# An antibody Fv against the PRC barrel of RimM

The surface this antibody covers is built from short β-strands and the loops beside them, with a patch of aliphatic side chains and several glutamates around it. It belongs to the PRC barrel domain of ribosome maturation factor RimM from *Heliobacterium modesticaldum*.

Target sequence: PDSYYHFQLEGLSVFTEAGERLGQIEEILETGSNDVYVVRQASPPGEVLIPALKSVVLKVDLAAGTMTVRLPDGL

Starting design: VH: QVQLVQSGAEVKKPGASVKVSCKGSGYRFLFYIAHWVRQAPGQRLEWIGEILIIIASPYYNQKFKGRVTLTVDISASTAYMELSSLRSEDTAVYYCARAGVHRHSFFAMGVWGQGTLVTVSS VL: DVVMTQSPLSLPVTPGEPASISCRSSQSLVDSRGRNLLNWYLQKPGQSPQLLIYGASNRHSGVPDRFSGSGSGTDFTLKISRVEAEDVGVYYCMQYVKRRQTFGQGTKVEIK

Here is the predicted structure of the unmutated complex.
Amino acid sequence: PDSYYHFQLEGLSVFTEAGERLGQIEEILETGSNDVYVVRQASPPGEVLIPALKSVVLKVDLAAGTMTVRLPDGL
Amino acid sequence: QVQLVQSGAEVKKPGASVKVSCKGSGYRFLFYIAHWVRQAPGQRLEWIGEILIIIASPYYNQKFKGRVTLTVDISASTAYMELSSLRSEDTAVYYCARAGVHRHSFFAMGVWGQGTLVTVSS
Amino acid sequence: DVVMTQSPLSLPVTPGEPASISCRSSQSLVDSRGRNLLNWYLQKPGQSPQLLIYGASNRHSGVPDRFSGSGSGTDFTLKISRVEAEDVGVYYCMQYVKRRQTFGQGTKVEIK
């Protein structure tokens, strides 16, 4: 049931399950398999790639403006 | 310092397989794409494929699909490229590279490994 | 596949002089947002390739300002305003518009 248009997701703050803020979604890449969220960090400066998979994207809260993601163990 | 360190040179016979490793350090390995590119003697660079590390999701140049397998070991921060059914024309230097994620440079290969020479001869 | 064609293939230069390398694609490299999805790489003798220019005109970090990229659509140019001895090597353009990335033939720049 949870499908989102790209405009709904751009700008969301992305957090890990542990509460670490990874940054905001700056762009969504349409790949040959899954969409990839480009998450821009300001401090430290950088970008990270988050795949749009149910095993990775755990929660999207549009009212709060947040997305919660799960990273593999050991990271 | 961000770096990619590849495994050493290999000599193989036709029909064999080779597996090249690429260990990343100095960055959050999981959050990037690893690319593989080769260069036969005197030839242009040729893109083999890429792997989205966080989900180990490969995407291959159709020319190599069926003979190449890209994998990762996230805990070891290492990407692998295995090429099977080797032929003499597969003799080349094989490079791994990390893609830049800058907004205007999607898939730009800003960090490269030192290269791994694979020689296929009978 | 998108075919990338470079000219010249060999470019002997005198240090201090300008150099210009052309790259032409068989189809437009402009994406839906108006970006030109073309990169330039340099492979110095005995070394791995290194990124010079991304998105047709943006210098990668640490690349001297004597290097500049320009062009749009199907025609692109890399310019070196004053060639230095360390600039010798093979220059490649690369497109990534369809994710199946392809390189030009390379332009060998050497000191004459």

Every structure and change in binding described here is a prediction, with no measurement behind it. Binder residues carry H: for the heavy chain or L: for the light chain, and target residues have no prefix. Numbering runs sequentially along each chain and follows no antibody scheme. Each design is made from, and compared with, the best so far, called the baseline.

## The acidic rim and the hydrophobic patch

Design 1 combines H:R28K, L:R33Y and L:R99K. In the baseline, H:Arg28 forms a salt bridge with Glu20, L:Arg33 pairs with Glu10 and Glu27, and L:Arg99 grazes Thr31 and Ser33.

It ranks lower, and the binder cannot be placed reliably. The lysines keep their positive charge while tyrosine gives it up, so weaker pairing with the glutamates is a plausible cause, though no mutation is tested alone.

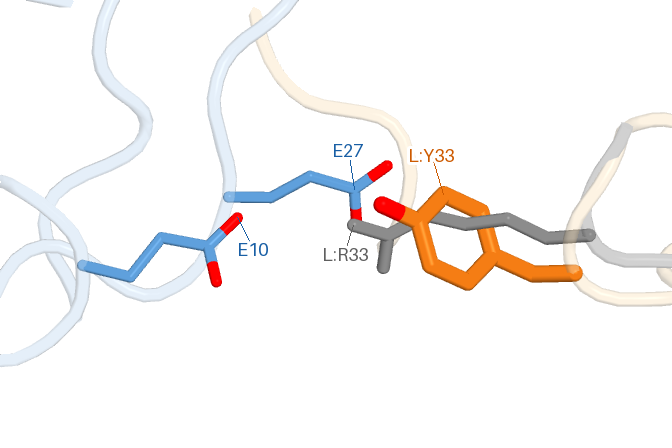
L:R33Y is overlaid on the earlier pose near Glu10 and Glu27, with the old side chain gray, the new one orange and target residues blue. Each close-up shows one of several predicted models, with close polar atoms joined by dashes; the discussion ignores those that don't recur across predictions.

Design 2 makes H:R103V in CDR-H3. The arginine forms salt bridges with Glu26 and Glu27, and its backbone hydrogen-bonds to Glu47.

The ranking is essentially unchanged, so the baseline keeps its arginine. Valine retains the backbone bond and rests against Glu26, Glu27 and Val38, while H:Leu30 loses touch with Leu71. These salt bridges seem dispensable, perhaps because the new packing compensates for them.

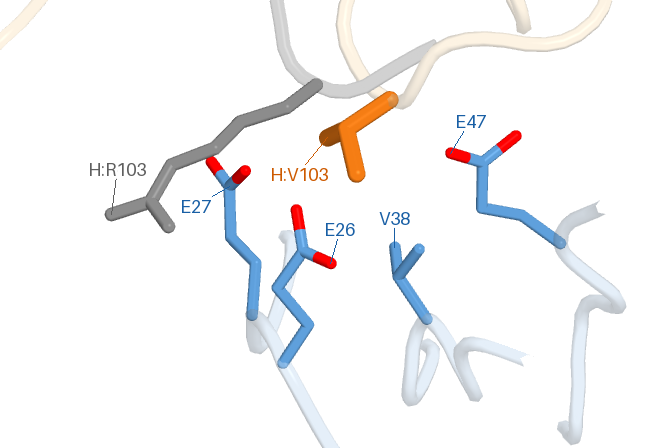
H:R103V is shown with Glu26, Glu27, Val38 and Glu47.

Design 3 alters CDR-H1 with H:L30V, H:F31E and H:Y32L. H:Leu30 lies against Leu71, Pro72 and Leu75. H:Phe31 sits among Leu22, Val48, Ile50 and Leu71, its backbone hydrogen-bonded to that of Leu49. H:Tyr32 only brushes Glu47 and Leu49.

This combination ranks far lower and yields no dependable model of the complex. The likeliest cause is the glutamate, since moving a charge out of water and into a hydrophobic patch is costly, but the other mutations may contribute.

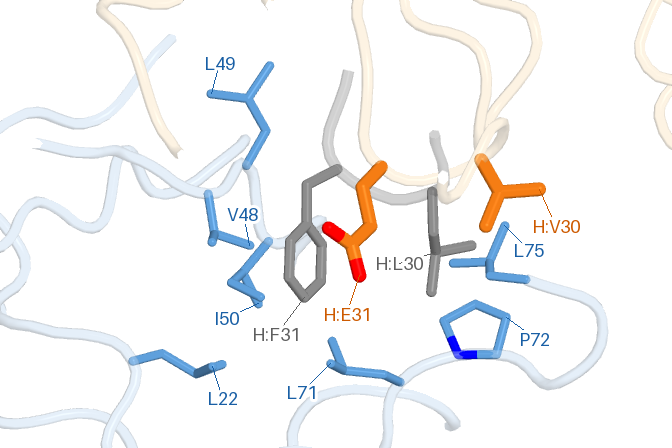
H:F31E and H:L30V are shown with Leu22, Val48, Ile50, Leu71, Pro72 and Leu75.

## The strand and loop around Gly32

Design 4 brings together H:L30G, H:S105G and L:R99Y. H:Leu30 contacts Leu71, Pro72 and Leu75, H:Ser105 has no lasting contact with the target, and L:Arg99 just reaches Thr31 and Ser33.

It ranks far higher, and all three mutations enter the baseline. L:Tyr99 hydrogen-bonds to Glu30 and lies along Glu30, Thr31 and Gly32, while both new glycines scarcely meet the target. The binder also shifts. H:Glu50 gains a hydrogen bond to the Gly32 backbone, H:Leu52 reaches Val36 and H:Tyr32 meets Glu47, whereas H:Phe31 leaves Leu22 and Ile50 and H:Ile55 leaves Leu53.

A flat ring with a polar tip should suit the exposed backbone around Gly32, and the binder's glycines may give its loops room to resettle. The credit cannot be divided among the three.

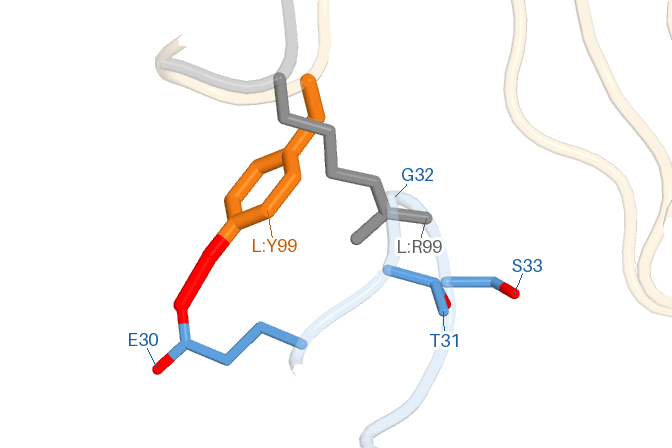
L:R99Y appears beside Glu30, Thr31, Gly32 and Ser33.

Design 5 makes H:F107L in CDR-H3, where the phenylalanine covers Leu29 and Thr31.

The result ranks lower. Leucine keeps Leu29 but misses Thr31, and a backbone hydrogen bond from H:Val101 to Arg40 disappears. The position seems to need the ring's breadth as well as its hydrophobicity.

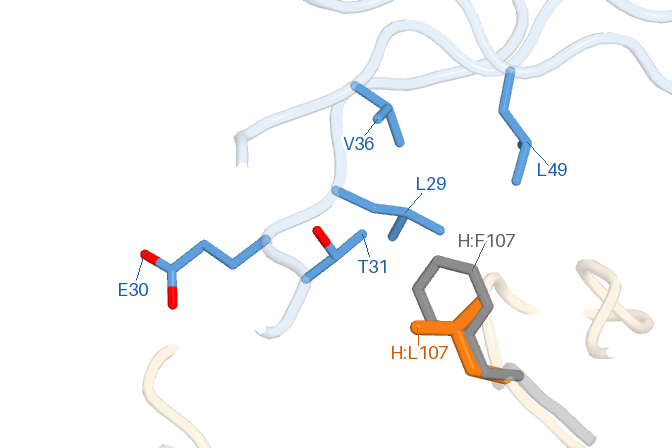
H:F107L is shown with Leu29, Glu30, Thr31, Val36 and Leu49.

Design 6 carries H:S57T in CDR-H2. The serine lightly touches Ser33 and Asn34.

Although it adds only a methyl group, it ranks far lower. There is no trustworthy pose, so contacts cannot explain the drop. One possibility is that a β-branched side chain does not fit this close to the target loop.

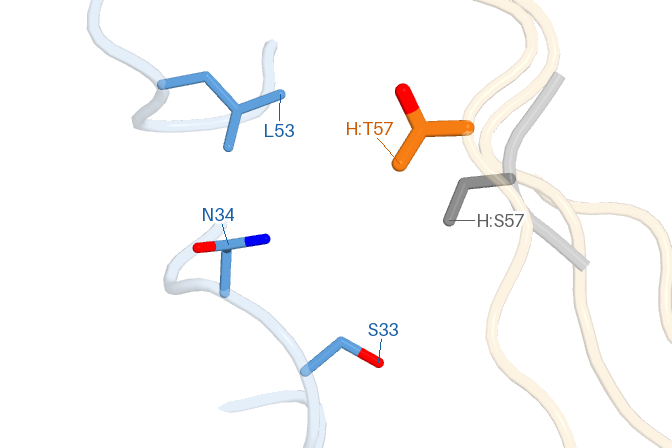
H:S57T appears with Ser33, Asn34 and Leu53.

Design 7 makes H:Y59S, replacing a CDR-H2 tyrosine that rests on Gly32.

Serine ranks lower, even though it still touches Gly32 and adds a hydrogen bond to its backbone. The ring probably covers the loop better. A new hydrogen bond can be worth little, because both partners give up bonds to water to form it.

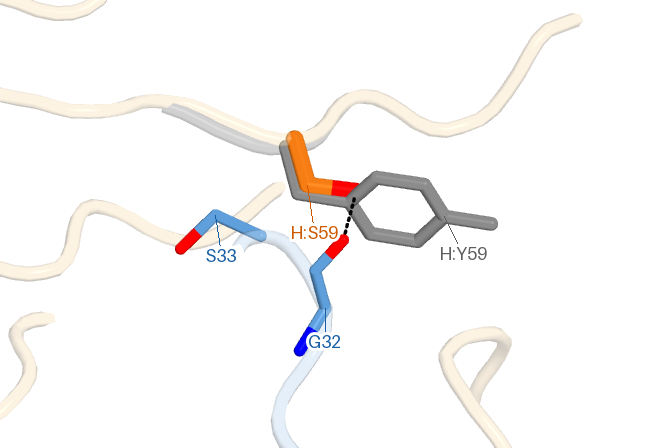
H:Y59S is shown beside Gly32 and Ser33.

Design 8 combines H:E50L, H:L52Y and H:G105M. H:Glu50 bonds to the Gly32 backbone, H:Leu52 presses against Val36 and Pro51, and H:Gly105 skims Glu27 and Leu29.

The design ranks far lower, and its placement is uncertain. Leucine cannot make the glutamate's side-chain hydrogen bond, and the other two mutations add bulk. Either effect could disrupt the fit.

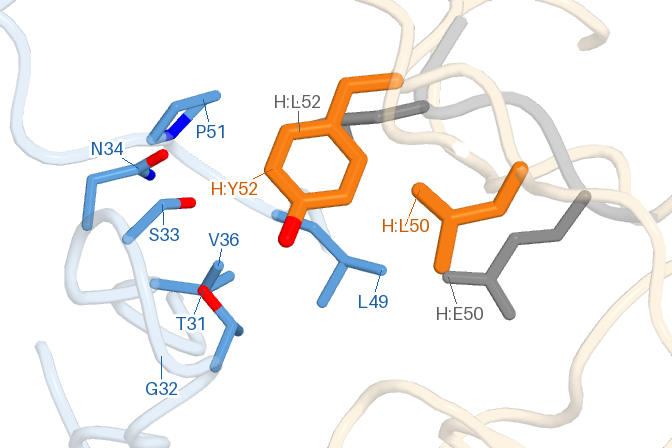
H:L52Y and H:E50L are shown with the Thr31 to Asn34 loop, Val36, Leu49 and Pro51.

## The central strand and its neighbors

Design 9 introduces H:F31L, L:V97L and L:Y99N. In this baseline H:Phe31 touches Val48 and pairs with the Leu49 backbone. L:Val97 makes no consistent contact, and L:Tyr99 covers Glu30 through Gly32 while bonding to Glu30.

Together they rank far lower. H:Leu31 keeps the phenylalanine's contacts, but neither L:Leu97 nor L:Asn99 engages the target. Framework residue H:Ile74 gains Pro72, while H:Tyr32 loses its packing with Glu47 and H:Val101 its bond to Arg40. The missing tyrosine is a natural suspect, though it is not isolated here.

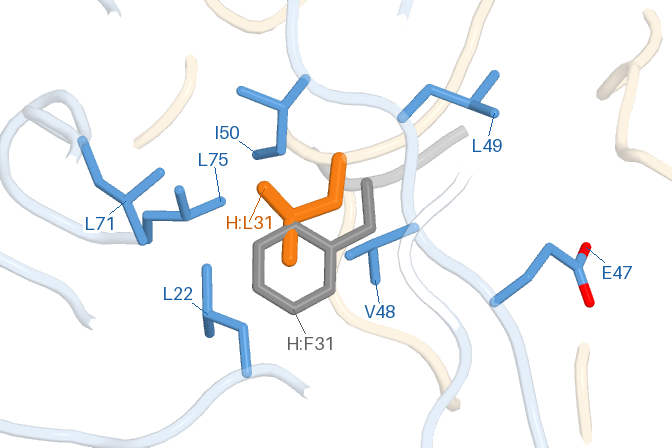
H:F31L is shown with Leu22, Glu47 through Ile50, Leu71 and Leu75.

Design 10 joins H:F31L with H:E50R and L:Y99H. This changes the residue against Val48, the hydrogen-bond partner of Gly32 and the ring lying over Glu30 through Gly32.

It also ranks far lower, with no reliable complex to inspect. Reversing a charge and shrinking a ring beside the same target loop may undo the fit there, and H:F31L may add its own cost.

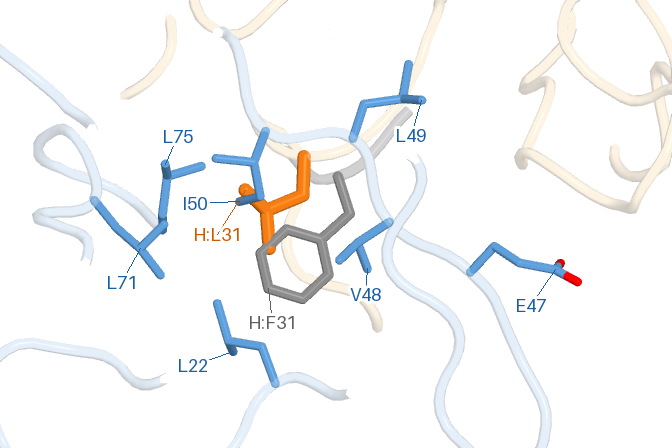
H:F31L appears near Val48 and Leu49, with Leu22, Ile50, Leu71 and Leu75 also drawn.

Design 11 makes H:F107P at the ring that spans Leu29 and Thr31.

Proline ranks lower. It only grazes Leu29, and the contacts of H:Glu50 with Gly32 and H:Leu52 with Val36 are lost. As with leucine, a smaller side chain apparently leaves this surface poorly covered, and proline may also constrain the loop.

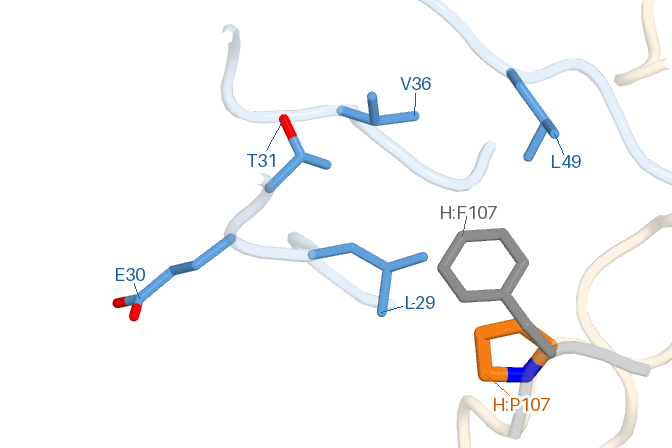
H:F107P is shown with Leu29, Glu30, Thr31, Val36 and Leu49.

## The surface around Pro51 and Pro72

Design 12 combines H:G30S, H:I54R and L:R33G. H:Gly30 just brushes Leu75, H:Ile54 lies against Pro51, Pro72 and Leu75, and L:Arg33 leans on Glu27 and forms a salt bridge with it.

This set ranks far lower and gives no credible pose. It puts a charge on a nonpolar surface and removes one from an acidic surface. Both are plausible penalties, and the serine's share is unknown.

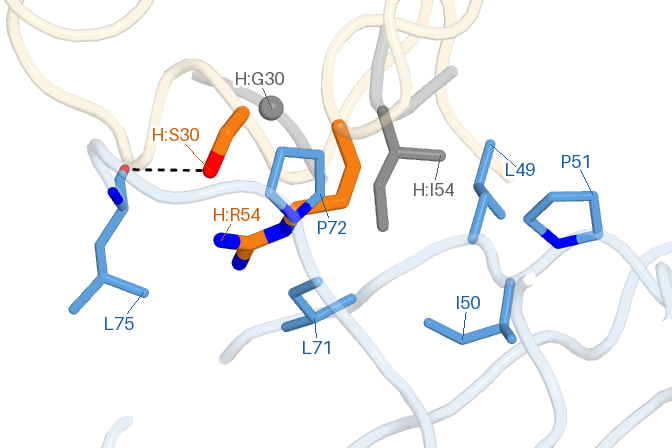
H:I54R and H:G30S are shown with Leu49 through Pro51, Leu71, Pro72 and Leu75.

Design 13 makes H:I54M, changing only the CDR-H2 isoleucine that contacts Pro51, Pro72 and Leu75.

Methionine ranks higher and joins the baseline. It keeps both prolines and trades Leu75 for Leu71. H:Phe31 regains Leu22 and Ile50, and H:Ile55 meets Asn34, although H:Tyr32 lets go of Glu47 and H:Val101 loses its bond to Arg40. A flexible, unbranched side chain probably follows this uneven surface better and lets the nearby phenylalanine settle in.

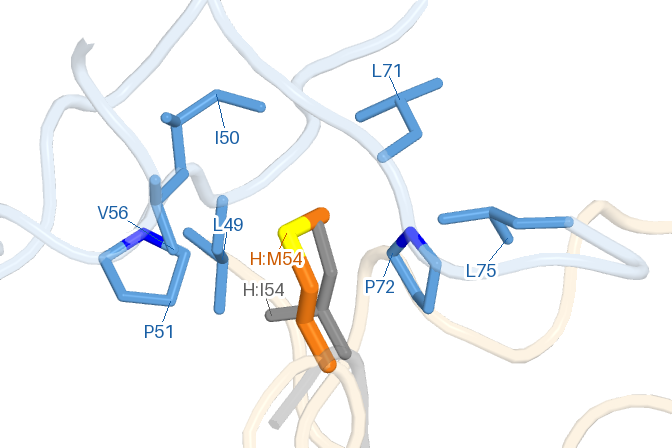
H:I54M appears with Pro51, Val56, Leu71, Pro72 and Leu75.

Design 14 carries H:F29L, H:M54W and H:Y59H. H:Phe29 has only a glancing contact with Leu75, H:Met54 fits against Pro51, Leu71 and Pro72, and H:Tyr59 covers Gly32.

It ranks far lower, and the bound arrangement is unresolved. A large, rigid tryptophan may not fit where methionine does. Replacing H:Tyr59, unfavorable in design 7, may matter too.

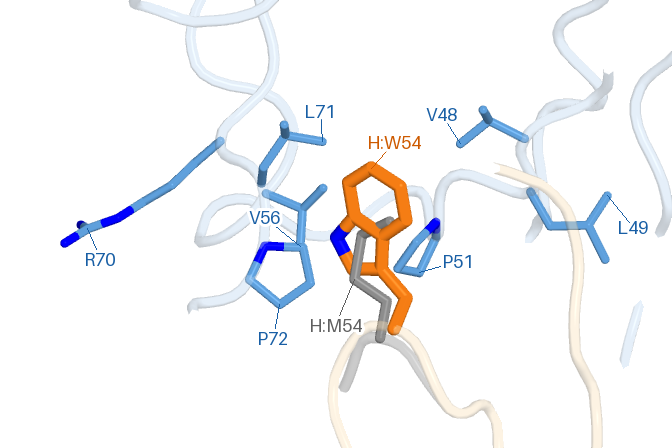
H:M54W is shown with Val48, Leu49, Pro51, Val56 and Arg70 through Pro72.

Design 15 makes H:F31L alone. The phenylalanine now contacts Leu22, Val48, Ile50, Leu71 and Leu75, and its backbone bonds to that of Leu49.

With leucine, the design ranks lower. The backbone bond survives, but the side chain reaches only Val48. New contacts of H:Tyr32 with Val48, H:Met54 with Val56 and L:Arg33 with Glu27 do not make up the difference. The ring appears to fill this pocket better, which suggests that H:F31L also contributes to the drops in designs 9 and 10.

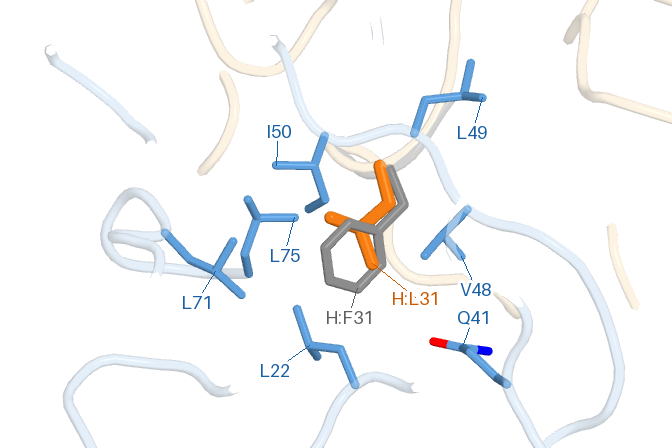
H:F31L is shown among Leu22, Val48, Leu49, Ile50, Leu71 and Leu75.

Design 16 makes H:L52I, where the leucine contacts Val36 and Pro51.

The isomer ranks lower. Isoleucine touches Asn34 instead, and H:Ile33 loses Thr31, H:Ile74 loses Pro72 and H:Val101 loses Leu29, although H:Tyr32 recovers Glu47 and H:Met54 gains Leu75. Moving the branch closer to the backbone seems to redirect the side chain and unsettle its neighbors.

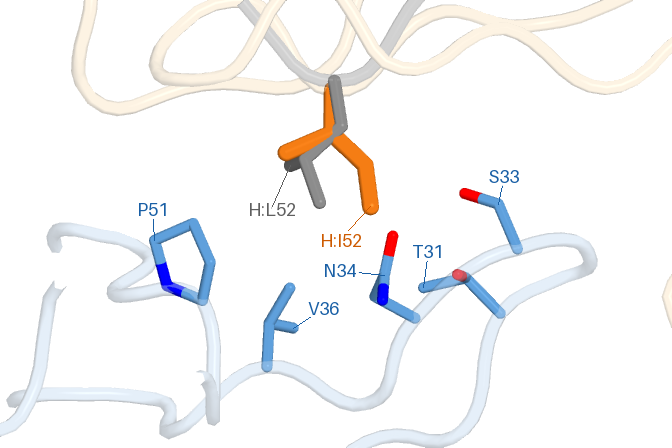
H:L52I appears with Thr31, Ser33, Asn34, Val36 and Pro51.

## The whole interface

The best overall is design 13, which carries H:L30G, H:I54M, H:S105G and L:R99Y. It ranks far higher than the starting design, and its interface is predicted with confidence.

Final design: VH: QVQLVQSGAEVKKPGASVKVSCKGSGYRFGFYIAHWVRQAPGQRLEWIGEILIMIASPYYNQKFKGRVTLTVDISASTAYMELSSLRSEDTAVYYCARAGVHRHGFFAMGVWGQGTLVTVSS VL: DVVMTQSPLSLPVTPGEPASISCRSSQSLVDSRGRNLLNWYLQKPGQSPQLLIYGASNRHSGVPDRFSGSGSGTDFTLKISRVEAEDVGVYYCMQYVKYRQTFGQGTKVEIK

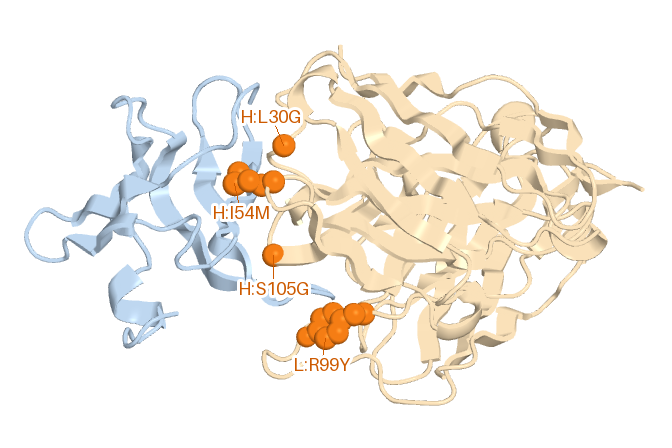
The final complex has the target in pale blue, the binder in pale orange and the side chains that differ from the start as orange spheres.

On the hydrophobic patch, the predictions favor nonpolar side chains of particular shapes: the ring of H:Phe31, with its backbone paired to Leu49, the flexible H:Met54 by Pro51 and Pro72, and H:Leu52 against Val36 and Pro51.

From Leu29 to Ser33, they favor aromatic cover from H:Phe107, H:Tyr59 and L:Tyr99, with H:Glu50 bonding to Gly32 and a small H:Ser57 bonding to Ser33. The gain with L:Tyr99 is seen only alongside H:Gly30 and H:Gly105, so those three are best kept together.

At the rim, the favored design pairs H:Arg28 with Glu20, and L:Arg33 and L:Arg35 with Glu27, while the charge of H:Arg103 appears optional.

The predictions argue against shrinking H:Phe31, H:Tyr59 or H:Phe107, and against β-branched replacements for H:Leu52 or H:Ser57. Charges on the hydrophobic patch and bulky rings in place of H:Leu52 or H:Met54 also look unfavorable, though that evidence comes only from combined mutations.